User: The target is the anti-sigma F factor antagonist from Bacillota.

Target sequence: MEIDLKVIRNTLVVKISGELDLLVAEKLRREIDSKIQSQQVKNLVLNLEKVSFIDSSGLGVIIGRYKRMNAENGRMYIVGASPAVEKILIFSGINKLVPLYRSEQDIINI

Starting minibinder: PEGLTGKERKEWAKLRERLVETIKETLEDFVWFLKKLGFSPKEIQAALRFAFADQRRIIREREVFNDESREYLFKAVDKYEAEAEELFKASN

Modelled complex:
Amino acid sequence: MEIDLKVIRNTLVVKISGELDLLVAEKLRREIDSKIQSQQVKNLVLNLEKVSFIDSSGLGVIIGRYKRMNAENGRMYIVGASPAVEKILIFSGINKLVPLYRSEQDIINI
Amino acid sequence: PEGLTGKERKEWAKLRERLVETIKETLEDFVWFLKKLGFSPKEIQAALRFAFADQRRIIREREVFNDESREYLFKAVDKYEAEAEELFKASN
Repeated sequence: MEIDLKVIRNTLVVKISGELDLLVAEKLRREIDSKIQSQQVKNLVLNLEKVSFIDSSGLGVIIGRYKRMNAENGRMYIVGASPAVEKILIFSGINKLVPLYRSEQDIINI
Repeated sequence: PEGLTGKERKEWAKLRERLVETIKETLEDFVWFLKKLGFSPKEIQAALRFAFADQRRIIREREVFNDESREYLFKAVDKYEAEAEELFKASN
């Protein structure tokens, strides 16, 4: 279980490896919110290419970070989801609010 | 957690508190999300019952949690489920 955060200009890119579960959700919540609070984050990119599984805690933290970005007039994107993870995201309805792309390079206007 | 130093016990206590806050936020955010997607109060209530059950399953099944941590987290879930049920009861 690994989380990597980097900020380039006003874009925060978060890359997650392993299962996106309660422990990872807590860490994501804390670390992303800290970056948003300390820097001018206009774009949040979640890179899920190495994510093998997401449970309801993981879905919840994704939703919560979208809610926060939306409230601050920022944008959020998800990239790199495997077919299995993508199905979970679509079934939950997250794709209706958060655009899904295959890679970071595919994101339009970032 | 057996054989932990005082510092390690303090770190575990802080983690448990942050996990409770994370559980609360995710459940509240699920309600917000379902409302934004246009779900009815009955559909939201049903989804929450599933979400509470899933949170209990996660807490029970994660090997990293000892019995003390599980009990702490279960109490938090029970409290929030009771609060949510009172809110829906008052809304109806």

Model: All structures and binding outcomes here are computed rather than measured.

User: What does E21D/T26I/V64L do to the binder? E21 forms a salt bridge with target R29, T26 rests on target G60, and V64 on target L23.

Model: This mutant is predicted to bind more tightly and becomes the working design. D21 only grazes R29, L64 keeps L23, and I26 covers target S57 as well as G60. Isoleucine may better fill the space beside these small residues, though its contribution isn't isolated.

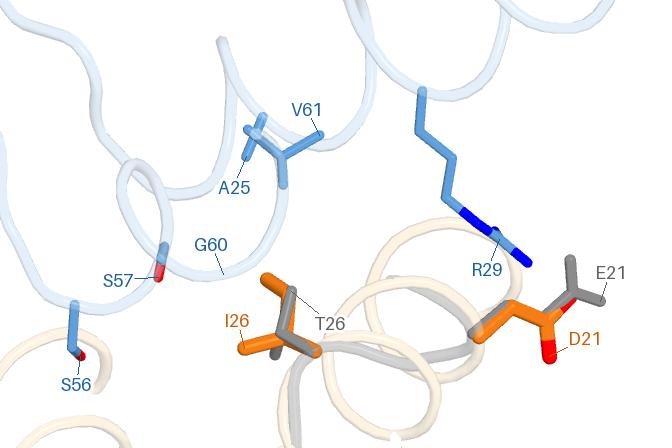
T26I and E21D near target R29, S57 and G60, with old side chains gray, new ones orange and target residues blue. Here and below, any dashes link polar atoms that lie close in one sampled model; the text counts only contacts that most of the models share.

User: Next is E25R/D54E. E25 pairs with target R29 and R65, and D54 hydrogen-bonds to target S56.

Model: Predicted binding is weaker. E54 touches S56 without the hydrogen bond, and R25 trades its salt bridges for a positive charge beside R29. Binder D21 now pairs with R29, apparently without making up the loss.

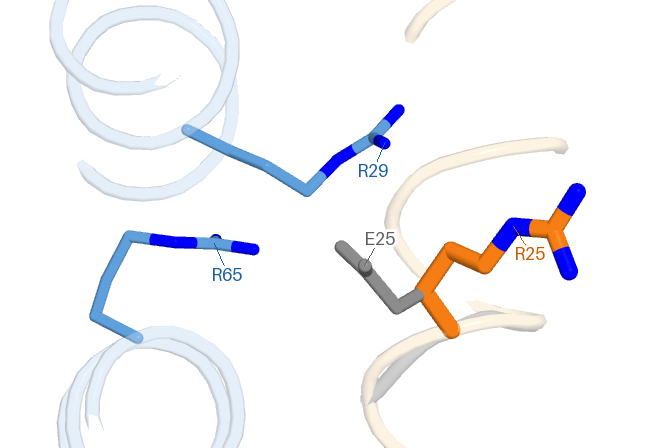
E25R beside target R29 and R65.

User: And L19A/D29E/I58L? L19 lies against target L22, L23 and E26; D29 touches target G64 and pairs with K67; I58 meets target D55.

Model: By the model, this mutant is much less likely to bind. L58 keeps D55, but A19 hardly reaches the target leucines, and E29 loses the salt bridge despite keeping its charge. Lost hydrophobic cover and a mismatched acid length probably both matter.

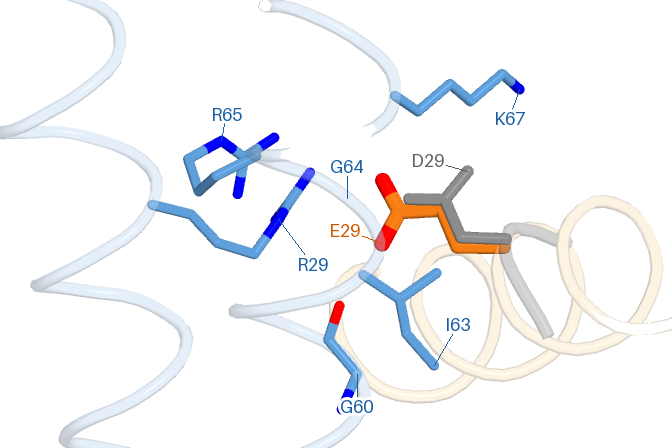
D29E near target G64 and K67.

User: What about E25Q/D54Y, at the acids that bond to the target's arginines and S56?

Model: It is predicted to bind far more weakly. Q25 still lies along R29 but cannot form salt bridges, while Y54 sits against target D55 and S56 with no hydrogen bond. Contact alone seems a poor substitute for these polar bonds.

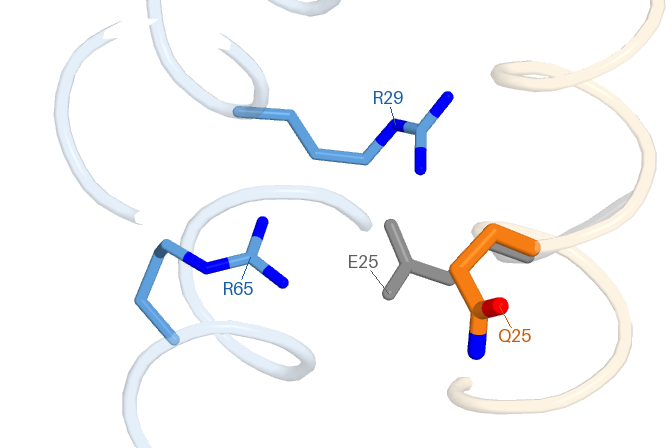
E25Q beside target R29 and R65.

User: How does L15V/F33R/R62Y fare? L15 touches target L23, F33 nestles among target I63, S92, G93, I94 and L97, and R62 pairs with target E19 and D21.

Model: Binding becomes much less likely, by the model. No reliable bound arrangement emerges, so the new contacts are unknown. Putting charged arginine into a largely hydrophobic patch is a plausible cause, but the other mutations may contribute.

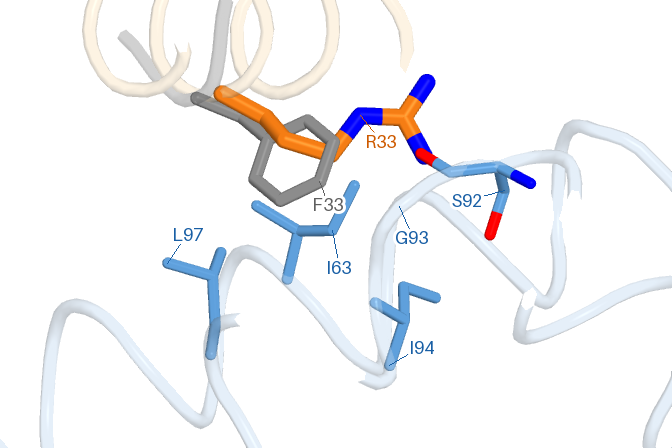
F33R with target I63, I94 and L97.

User: Take L19Q/E25T/F33L, which changes the residues on the target's L22/L23 patch, its arginines and its I63 patch.

Model: The prediction is much weaker binding. Q19 just brushes L23, T25 has no salt bridges, and L33 keeps only I63 and I94. Binder F30 also leaves target G60 and I63. The damage is probably spread across these sites.

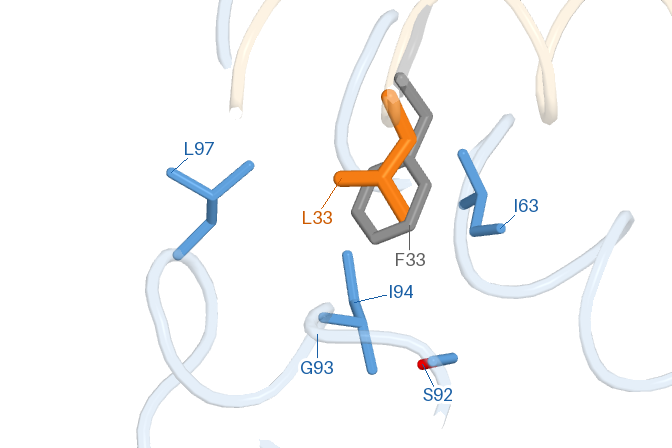
F33L near target I63, I94 and L97.

User: What happens with L15N/W32F/F33Y? L15 meets target L23, W32 spans target I63, Y66 and K67, and F33 occupies the neighboring hydrophobic patch.

Model: The model makes this one far less likely to bind. N15 has no lasting contact, and F32 retains only K67. Y33 keeps I63 and L97 and hydrogen-bonds to the target backbone at S92, G93 and I94, which apparently cannot offset the lost nonpolar contact.

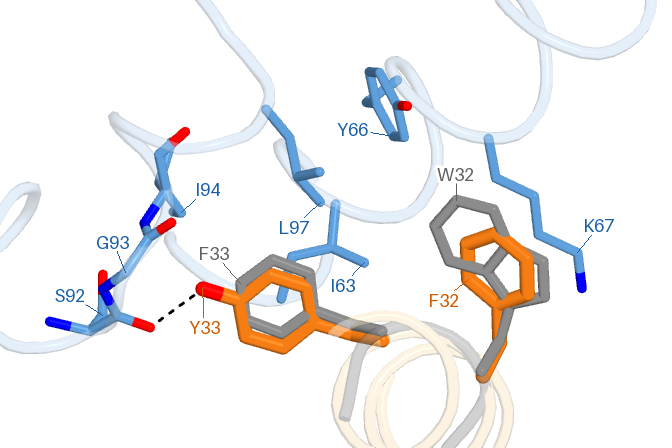
F33Y and W32F near target I63, Y66, K67 and I94.

User: And I26Y/F33L/D54Q? I26 covers target S57 and G60, F33 the I63 patch, and D54 bonds to target S56.

Model: Much weaker binding is predicted. Y26 hydrogen-bonds to S56 and Q54 to its backbone, but L33 holds only I63 and L97. Leucine again covers less than phenylalanine, and tyrosine may crowd the site, since binder F30 loses G60.

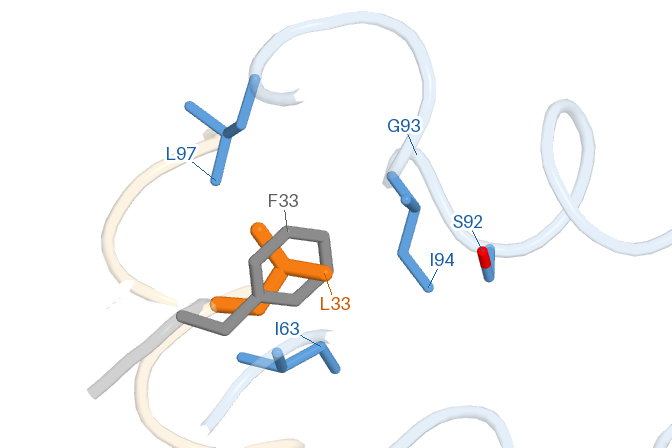
F33L among target I63, S92, G93, I94 and L97.

User: How about D21K/I26V/D29E? D21 grazes target R29, I26 rests on target S57 and G60, and D29 pairs with target K67.

Model: This mutant is far less likely to bind, by the model. V26 keeps the same neighbors, but E29 again misses the K67 salt bridge, suggesting aspartate's shorter reach fits better. K21 also brings positive charge near R29, though they scarcely touch.

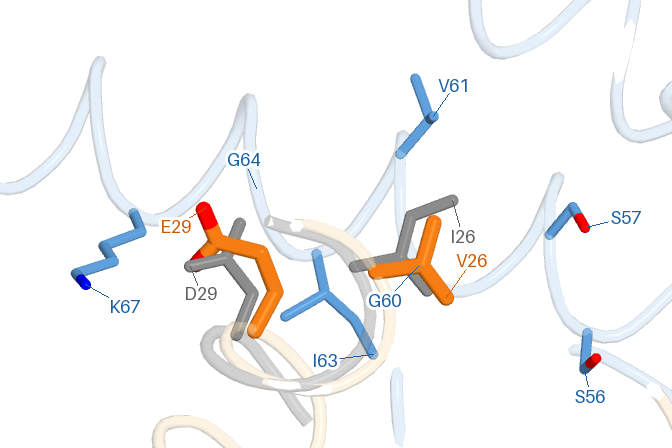
I26V and D29E near target S57, G60 and K67.

User: What does T22I/I58H do? T22 lies against target A25, E26 and R29, and I58 against target D55.

Model: It is predicted to bind more weakly. I22 keeps the same partners, while H58 only skims target D21 and D55. Binder D54 also ends up near the like-charged D55. Either change around D55 could be responsible.

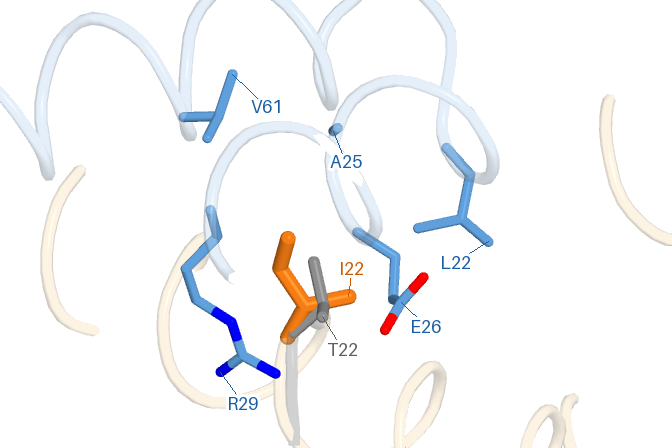
T22I near target A25, E26 and R29.

User: And F30I/F33Y? F30 contacts target L59, G60 and I63, and F33 sits in the adjoining patch.

Model: The model rates it less likely to bind. I30 barely reaches target S56 and G60, Y33 again swaps some packing for backbone hydrogen bonds, and binder L37 loses target K96 and L97. Phenylalanine seems to fit both positions better.

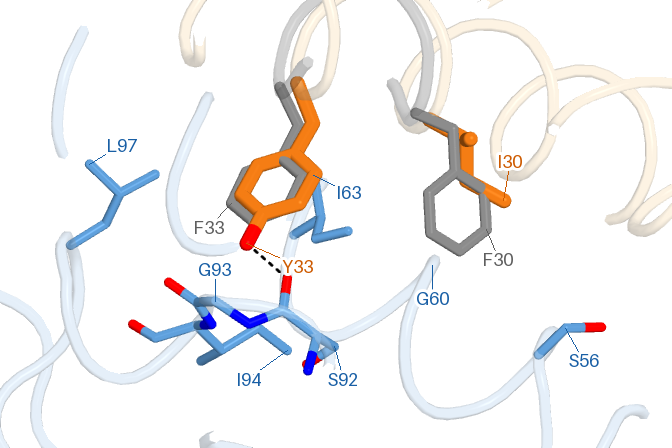
F33Y and F30I near target G60, I63 and I94.

User: What of S40L/F74L? Neither S40, in a binder loop, nor F74, in its third helix, steadily touches the target.

Model: This mutant is predicted to bind much more tightly and becomes the working design. Neither leucine steadily touches the target either. Elsewhere, binder T22 hydrogen-bonds to target R29, F30 reaches target S56, and I44 meets target G93, while a few other contacts fade. The contacts don't clearly explain the gain; the binder's helices may settle differently.

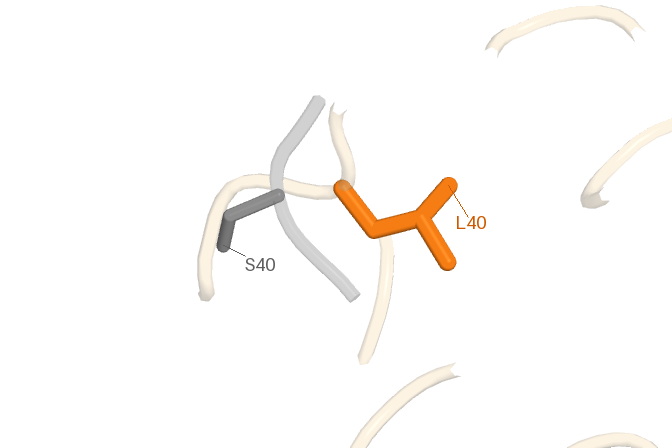
S40L, with the old binder laid onto the new pose and no target residue close enough to draw.

User: Next is L19A/D29S/F33W. L19 covers target L22, L23 and E26, D29 pairs with target K67, and F33 fills the I63 patch.

Model: By the model, binding is far less likely. W33 keeps all of phenylalanine's partners, but A19 leaves the target leucines, and S29 touches I63 without pairing with K67. Those losses are likelier causes, although binder L37 also loses its contacts, perhaps displaced by tryptophan.

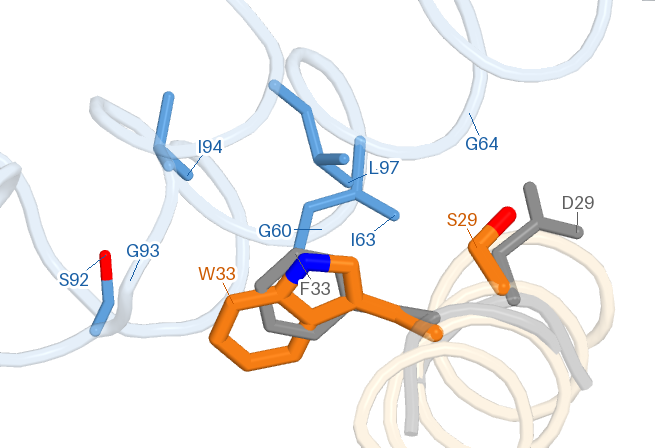
F33W and D29S near target I63, G64 and I94.

User: How does E25R/R62E do? E25 pairs with target R29 and R65, and R62 now rests on target L23.

Model: Predicted binding is much weaker. R25 faces R29, and E62 keeps L23 but lies near target D21, so both probably meet charge repulsion. Binder T22 loses its hold on R29 as well.

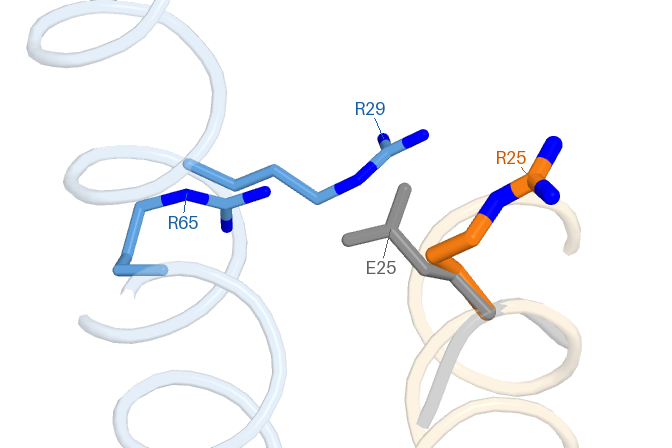
E25R next to target R29 and R65.

User: And D21M/E25Q/I58T? D21 grazes target R29, E25 bridges to the target's arginines, and I58 now touches target L22.

Model: It is much less likely to bind, according to the model. M21 makes no steady contact, T58 stays on L22, and Q25 forfeits the salt bridges. Binder T22 again loses R29. This reinforces the inference that position 25 needs negative charge.

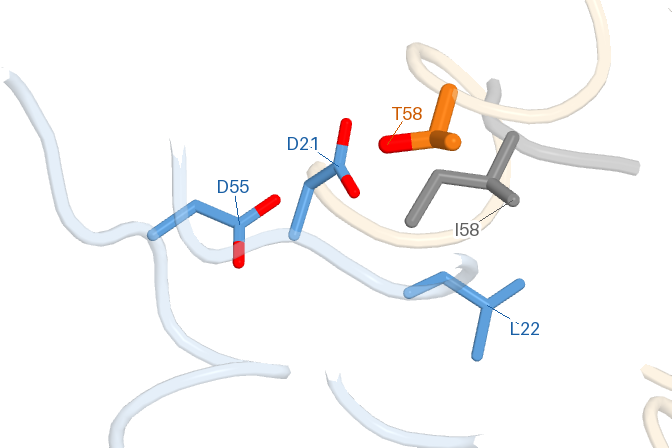
I58T near target D21, L22 and D55, with the old binder laid onto the new pose.

User: What about D21S/L37F/R62D? D21 skims target R29, L37 lies on target K96 and L97, and R62 on target L23.

Model: Predicted binding is about the same, so the working design stays. S21 hydrogen-bonds to R29, F37 keeps only K96, and D62 barely meets target L22. These positions may be tolerant, or gains and losses may cancel.

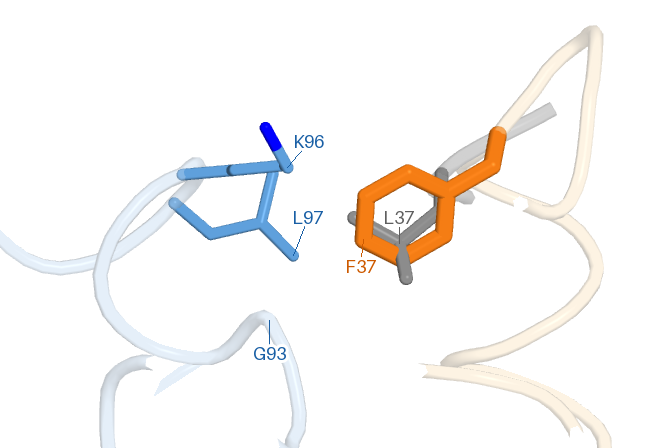
L37F near target G93, K96 and L97.

User: Which design comes out best, and what does this target want?

Model: The best carries E21D/T26I/S40L/V64L/F74L and is predicted to bind much more tightly than the start.

Its sequence: PEGLTGKERKEWAKLRERLVDTIKEILEDFVWFLKKLGFLPKEIQAALRFAFADQRRIIRERELFNDESREYLLKAVDKYEAEAEELFKASN

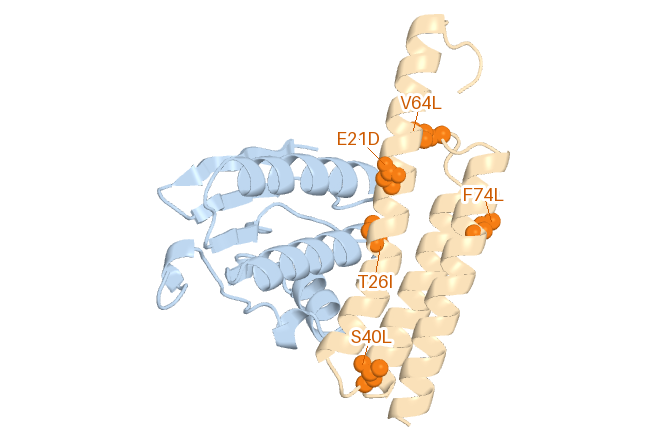
The final complex, with the target pale blue, the binder pale orange and side chains that differ from the start as orange spheres.

Mutations always come in groups, so preferences at single positions are inferences. The predictions favor a first helix with large hydrophobic side chains: L19 on target L22 and L23, I26 over target S57 and G60, F30 on target G60 and I63, W32 on target Y66 and K67, and F33 among target I63, I94 and L97.

They also favor well-placed acids: E25 for target R29 and R65, the short D29 for target K67, and D54 hydrogen-bonding to target S56. Away from the interface, the L40/L74 pair is worth keeping.

The predictions argue against neutralizing or reversing the charge at binder position 25, lengthening the acids at 29 or 54, replacing L19 with a small or polar residue, and exchanging F33, even for another aromatic.